# Shaping a minibinder for a bacterial tail protein

A lone tryptophan sits among the aliphatic and basic side chains of this site on the target, a tail protein from bacteria. The binder is a helical miniprotein of 87 residues.

Target sequence: MSLGTKPKPLYPDADRPSVFEEGLEFQDFVADLLLRELGIALTSFSSRRYQWVHGENRQGIEIKLDKRILETGNVSIEVAEKSRADMPTWTPSGIMRHDNAWLYVQGNPQIVLVFGKATLRLVYKKRYASKVWQPKPTIRTFLLPLSEARRVALKVFER

Starting binder: GLSEEEQKEVDKAFEVMKQKMKELNELVDDITDDEEIEEIIKNLEERLLLMVQNKDISKTYEELKKIFDEFMKKIKDYVKKVKERNA

Predicted starting complex, target first:
Amino acid sequence: MSLGTKPKPLYPDADRPSVFEEGLEFQDFVADLLLRELGIALTSFSSRRYQWVHGENRQGIEIKLDKRILETGNVSIEVAEKSRADMPTWTPSGIMRHDNAWLYVQGNPQIVLVFGKATLRLVYKKRYASKVWQPKPTIRTFLLPLSEARRVALKVFER
Amino acid sequence: GLSEEEQKEVDKAFEVMKQKMKELNELVDDITDDEEIEEIIKNLEERLLLMVQNKDISKTYEELKKIFDEFMKKIKDYVKKVKERNA
Repeated sequence: MSLGTKPKPLYPDADRPSVFEEGLEFQDFVADLLLRELGIALTSFSSRRYQWVHGENRQGIEIKLDKRILETGNVSIEVAEKSRADMPTWTPSGIMRHDNAWLYVQGNPQIVLVFGKATLRLVYKKRYASKVWQPKPTIRTFLLPLSEARRVALKVFER
Repeated sequence: GLSEEEQKEVDKAFEVMKQKMKELNELVDDITDDEEIEEIIKNLEERLLLMVQNKDISKTYEELKKIFDEFMKKIKDYVKKVKERNA
């Protein structure tokens, strides 16, 4: 029995993964990348509720899909969120999330940047806190130019 | 692969890493204007990443604690210096 082999799609455009599924596929991509290139094996927590509080894995590595880095020339870094647009207050998220993560990995299959989370928080506070914007009613981000992202990243993996 | 004991040591290293980085973030939370602290923090993170990549991890827990203690002292000294400069 060939477990883990993905069958060929039967319904082309209708079988495209959702945004949620694309995020999960990217987490698997990064897990494999970190193992191959850095020898780091990720151990995911089994509960989604636990992950919301403590991060995605025991290693303290947060992983975010960002499909448009090469298109826009920016890494879109999240700093706050709301569960709904009508909520009165913003909750820290992304690099500002109160969890135990120490590495922040953002990218896509063409380019993956590994950041120190403490370094990104300092970069944000020092240079980008006045440049936060809302790409959606529930998300606040800043745009880190790719040239600066490469300089401040601990590792960059490109195709 | 890693032996069971080696895997436990790796797990301990990551748990210490997570806790110490949380303490670090709280320590530097109020610092926004010091260019040197950013480089110190990045150097710490680079060193930590190299250490967890190292397959000779039998001493990783003890070395991790030593690295954090050294950098935390350096960071605290810089935070104190910055606050005295701005006083």

Every structure here, and every effect of a sequence change, is computed rather than measured. Each variant is built on the best design so far, the incumbent, and compared with it. Substitutions are always in the binder.

## Leu24 to Trp, Asp29 to Gln

Q: What's the likely effect of these substitutions?

A: Likely a large loss in predicted binding, so the starting design stays. Asp29 gives up its salt bridge to target Lys125, Leu24 its slight touch on target Ala118, and neither replacement finds a steady partner. Lost charge or added bulk could be responsible.

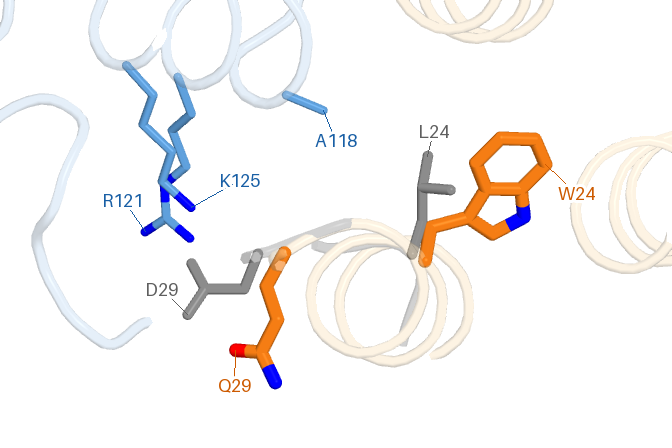
Asp29 to Gln and Leu24 to Trp (old side chains gray, new ones orange) beside target Ala118, Arg121 and Lys125 (blue). Each close-up shows one of several predicted models, with close polar atoms joined by dashes; the description keeps to bonds found in a majority of the models.

## Thr32 to Ile, Leu48 to Met

Q: Tighter or looser binding after this pair?

A: Neither, as modelled, and the incumbent remains. Thr32 rests on target Lys125 and Leu48 on target Trp102, whereas their replacements only graze Lys126 and Trp102. New packing elsewhere, on target Ala118 and Leu122, may compensate.

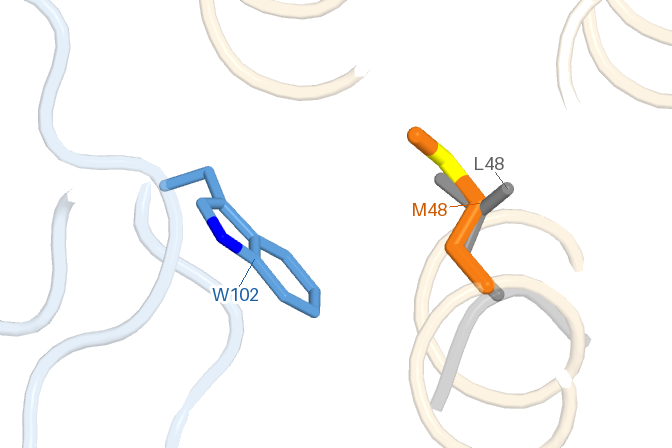
Leu48 to Met beside target Trp102.

## Asp11 to His, Leu49 to Val

Q: Is it true that these substitutions would leave binding unaffected?

A: No, predicted binding drops, and both are discarded. Leu49 lies against target Leu154 and Lys155, while the shorter valine meets target Trp102 and Leu103 instead. His11 loses only a marginal contact with target Gln59, so leaving the Leu154 strand seems the likelier cause.

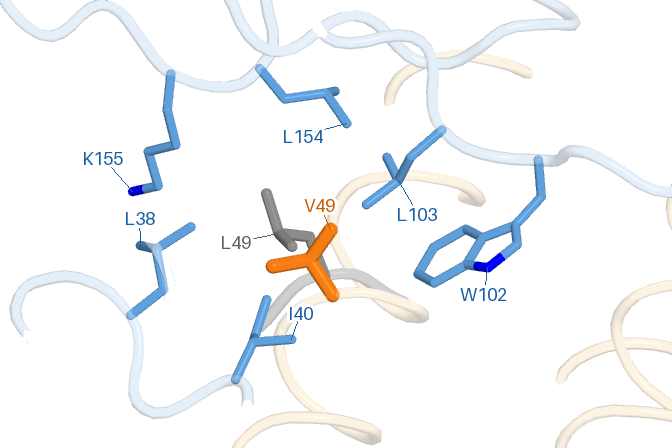
Leu49 to Val among target Trp102, Leu103, Leu154 and Lys155.

## Glu35 to Asp, Ile41 to Val, Lys42 to Tyr, Leu48 to Val

Q: Could you tell me whether this set tends to improve or spoil binding?

A: It improves predicted binding and becomes the incumbent. Lys42 hydrogen-bonds to the target backbone at Arg151; Tyr42 bonds at Ala153 instead, lies along Val152 to Leu154, and links its own backbone to target Thr119. Asp35 turns a faint contact with target Lys126 into a salt bridge, and both valines keep their predecessors' partners. The ring and the charge pair plausibly help, but neither is tested alone.

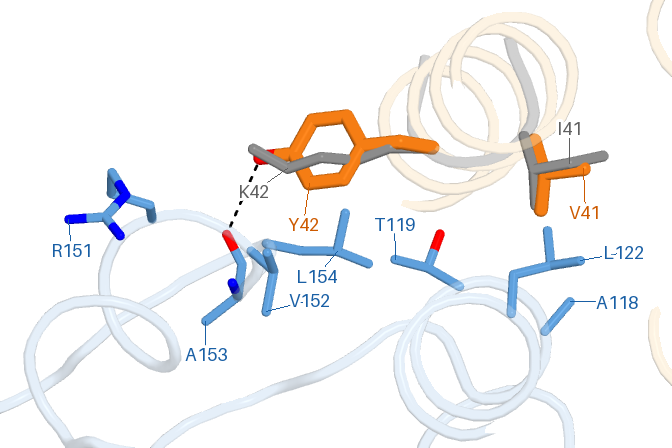
Lys42 to Tyr and Ile41 to Val near target Thr119, Leu122 and Arg151 to Leu154.

## Glu45 to Phe, Glu46 to Ile

Q: Is this variant likely to gain or lose affinity?

A: It is predicted to lose a great deal and is dropped. Glu45 hydrogen-bonds to target Thr119 and the backbone of Lys117 to Thr119, where the exposed amides at the start of a helix suit a carboxylate. Glu46 merely brushes target Leu154. Phenylalanine cannot cap a helix this way, a probable cause, though the variant cannot be placed reliably enough to read its contacts.

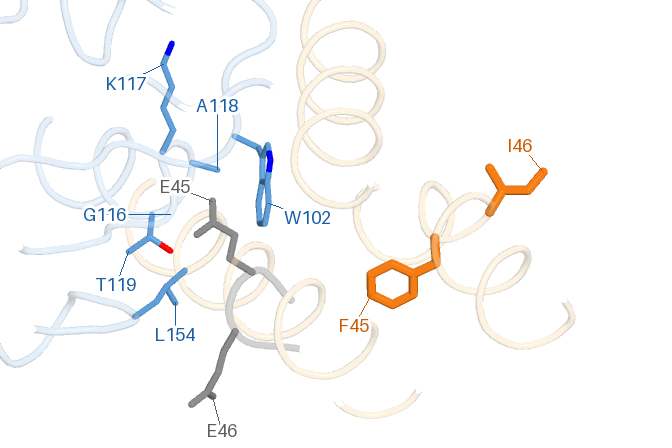
Glu45 to Phe and Glu46 to Ile, laid onto the earlier design's pose, near target Gly116 to Thr119 and Leu154.

## Phe14 to Asn, Glu45 to Phe

Q: Does this variant outperform the incumbent at binding?

A: No, its computed binding is far weaker, and it is set aside. Phe45 still touches target Gly116, Ala118 and Leu154 and adds Trp102, but the capping hydrogen bonds vanish. Asn14 gives up the ring's packing against target Ile40, Gln59 and Trp102, and the binder shifts. Either loss could matter.

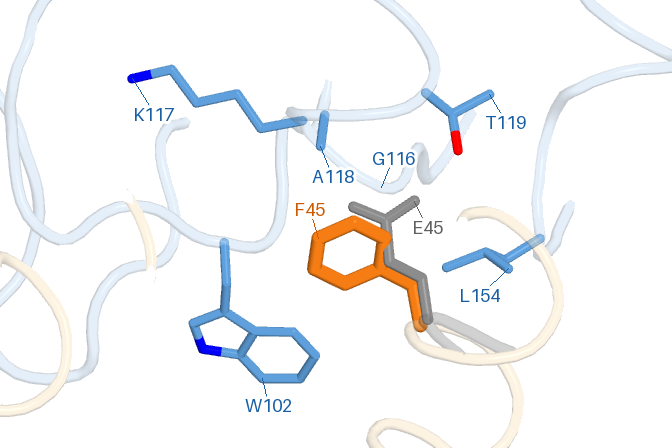
Glu45 to Phe with target Trp102, Gly116 to Thr119 and Leu154.

## Glu38 to Ile, Tyr42 to Phe

Q: What's the likely effect of this pair?

A: Likely no real change in predicted binding, so the incumbent holds. Position 38 trades a salt bridge with target Arg127 for nonpolar contact with Leu122, Val123 and Lys126. Phe42 keeps the ring's packing but lacks the hydroxyl that bonds to target Ala153. The effects may be small or may cancel.

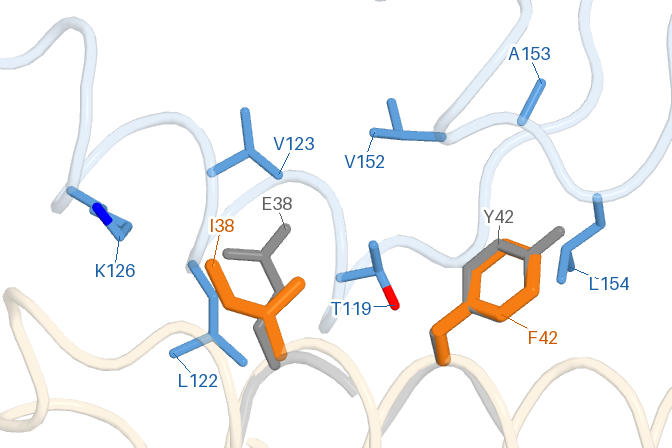
Tyr42 to Phe and Glu38 to Ile near target Leu122, Val123, Lys126 and Val152 to Leu154.

## Asn25 to Tyr, Glu38 to Ile

Q: Tighter or looser after these substitutions?

A: Tighter, by prediction, and both carry forward. Asn25 hardly reaches the target, but Tyr25 covers its Asn100, Ala118 and Arg121 and hydrogen-bonds to its Ala101 backbone. Ile38 again swaps the salt bridge for the patch around target Leu122. Both add packing, and their shares of the gain are unresolved.

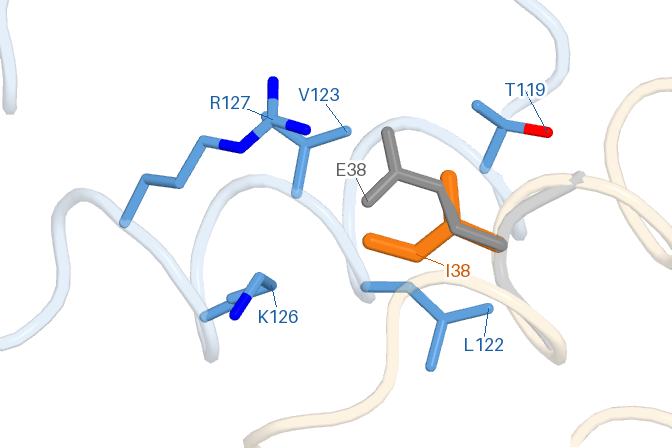
Glu38 to Ile beside target Leu122, Val123, Lys126 and Arg127.

## Phe14 to Val, Lys18 to Gln, Tyr42 to Leu

Q: Would these substitutions leave binding unaffected?

A: No, modelled binding falls sharply, and none is kept. Leu42 loses the ring's contact with target Thr119 and Leu154 and the bond to Ala153. Gln18 leaves target Asn57 and Gly60 for Asn100, while Val14 still meets target Gln59. The missing ring at 42 is a reasonable suspect.

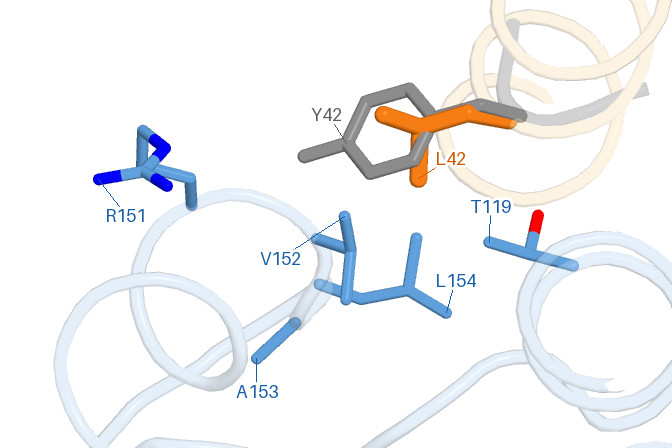
Tyr42 to Leu with target Thr119 and Arg151 to Leu154.

## Asp29 to Glu, Val52 to Leu

Q: Does this pair tend to improve or spoil binding?

A: It seems to do neither in the prediction, and is not adopted. Asp29 pairs with target Arg121 and Lys125, whereas the longer Glu29 only skims Lys125. Leu52 keeps valine's partners, target Ile40 and Trp102. Extra packing by binder Tyr42 and Glu45 may offset the lost salt bridges.

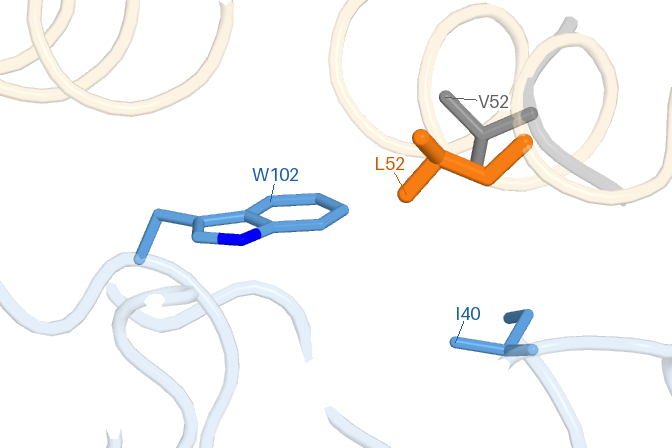
Val52 to Leu beside target Ile40 and Trp102.

## Asp33 to Asn, Tyr42 to Arg, Leu49 to Ala

Q: Should this variant gain or lose affinity?

A: It is expected to lose heavily, so the incumbent stands. Asn33 forfeits a salt bridge to target Lys126, and Ala49 keeps target Trp102 but falls short of Leu154 and Lys155. Arg42 preserves tyrosine's contacts, though its charge may sit poorly on this basic surface.

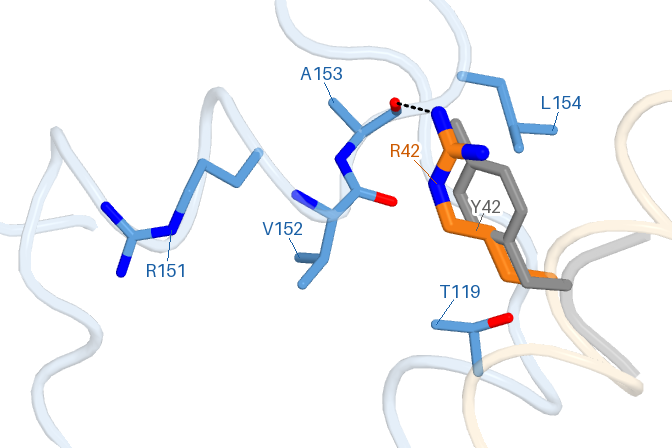
Tyr42 to Arg near target Thr119 and Arg151 to Leu154.

## Met21 to Val, Leu49 to Ala

Q: Does this variant bind better than the incumbent?

A: No, it is predicted to underperform and is dropped. Val21 retains target Trp102 but loses Ala101. Ala49 scarcely reaches target Trp102 and Leu154 and loses Lys155. The smaller side chains probably leave this nonpolar region underfilled.

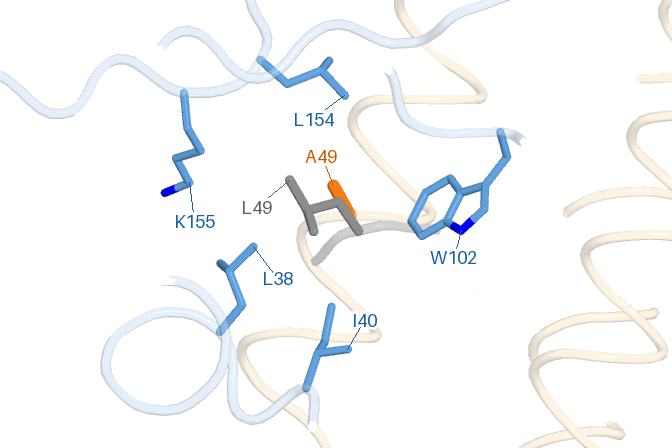
Leu49 to Ala among target Trp102, Leu154 and Lys155.

## Val16 to Leu, Met17 to Ile, Val52 to Leu

Q: What effect is likely from this set?

A: A gain in predicted binding, making it the new incumbent. Direct contacts don't explain why: position 16 stays clear of the target, 17 still meets target Trp102, and 52 still meets target Ile40 and Trp102. Binder Lys18 gains contact with target Arg58 and Gln59, perhaps through subtle repacking.

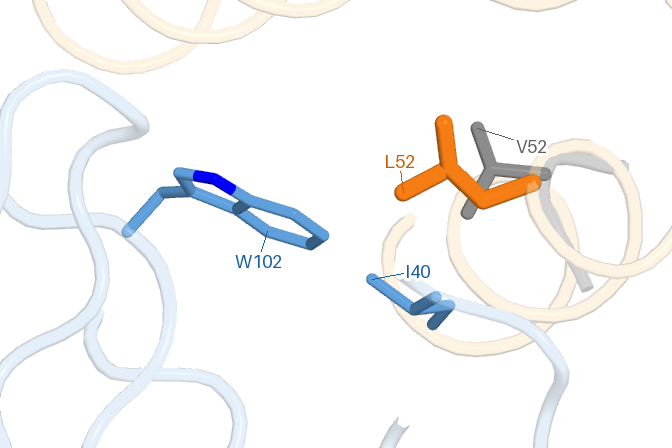
Val52 to Leu with target Ile40 and Trp102.

## Tyr25 to Asp, Tyr42 to Phe, Asp77 to Glu

Q: Is binding tighter or looser with these substitutions?

A: Neither, really, as computed, and the incumbent stays. Asp25 loses tyrosine's contacts with target Ala101, Lys117 and Ala118, but a salt bridge to Arg121 may make up for them. Phe42 again keeps the ring's packing without the bond to target Ala153. Position 77 has no lasting target contact.

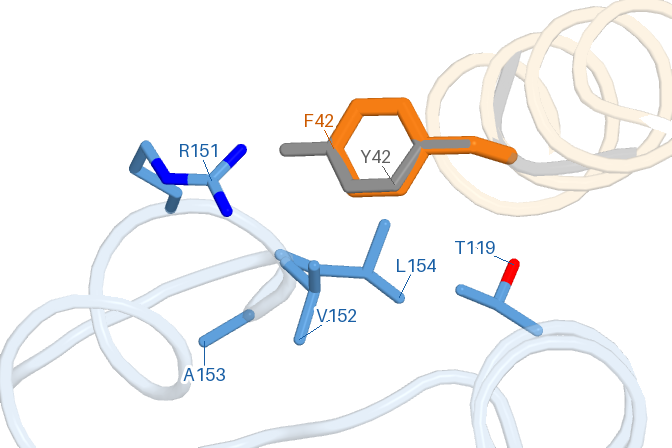
Tyr42 to Phe beside target Thr119 and Arg151 to Leu154.

## Glu15 to Gln, Asp29 to Trp, Ile38 to Val, Leu49 to Met

Q: Is it true that binding would be unaffected by this set?

A: No, it is predicted to drop, and the set is discarded. Trp29 spreads over target Met96, Arg121 and Lys125 but loses the salt bridge. Val38 keeps target Leu122 while losing Val123 and Lys126. Met49 adds target Leu38 and Lys155, and position 15 stays marginal. The added contacts apparently fail to repay the losses.

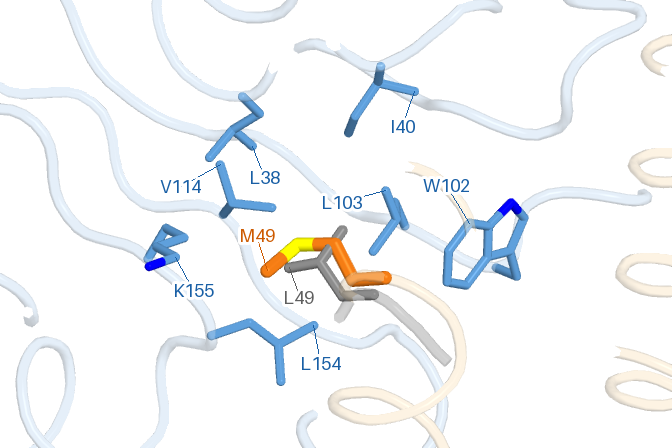
Leu49 to Met among target Leu38, Trp102, Leu154 and Lys155.

## Ile17 to Met, Tyr25 to Asp, Asp29 to Glu, Leu52 to Val

Q: Could you say whether these substitutions improve or spoil binding?

A: They spoil predicted binding and are not kept. Glu29 loses aspartate's hold on target Lys125, and Asp25 again exchanges tyrosine's contacts for a salt bridge to target Arg121. Positions 17 and 52 keep their partners, but binder Lys18 lets go of target Arg58 and Gln59. Asp25 and Glu29 each appear in an earlier neutral variant, so the reversions at 17 and 52, or the combination, may be responsible.

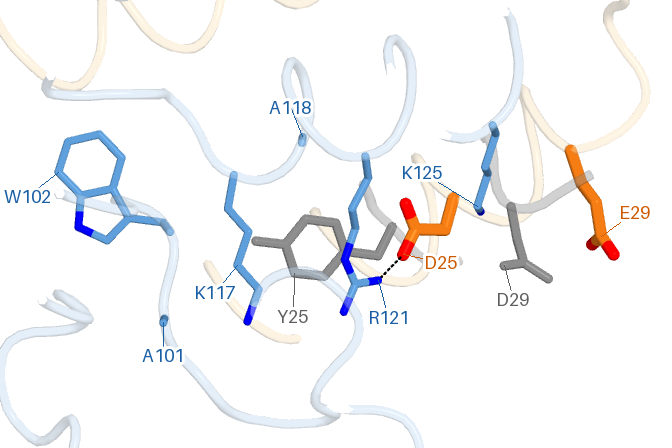
Tyr25 to Asp and Asp29 to Glu near target Ala101, Arg121 and Lys125.

## The resulting design

The best design overall is the incumbent formed by Val16 to Leu, Met17 to Ile and Val52 to Leu, which also carries Tyr25, Asp35, Ile38, Val41, Tyr42 and Val48. It is predicted to bind far better than the start, with a confidently modelled interface.

Final binder: GLSEEEQKEVDKAFELIKQKMKELYELVDDITDDDEIIEIVYNLEERVLLMLQNKDISKTYEELKKIFDEFMKKIKDYVKKVKERNA

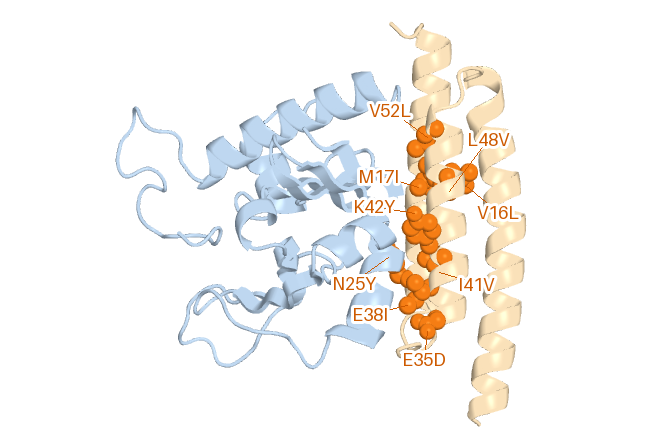
The final complex, with the target pale blue, the binder pale orange and side chains that differ from the start as orange spheres.

## What this target wants from a binder

The predictions favor Glu45 capping the target helix at Lys117 to Thr119, and an aromatic ring at binder position 42 along target Val152 to Leu154, where the hydroxyl seems optional. They favor nonpolar side chains at 17, 21, 48 and 52 around target Trp102, leucine at 49 reaching target Leu154, and Ile38 and Val41 against target Leu122. Binder Phe14 and Lys18 meet the target loop around Gln59, Tyr25 covers target Arg121, and aspartates at 29, 33 and 35 match target Lys125 to Arg127.

Because substitutions come in groups, single-position lessons remain inferences. Still, the predictions argue against phenylalanine at 45, leucine or arginine at 42, a smaller side chain at 14 or 49, and removing the negative charge at 29.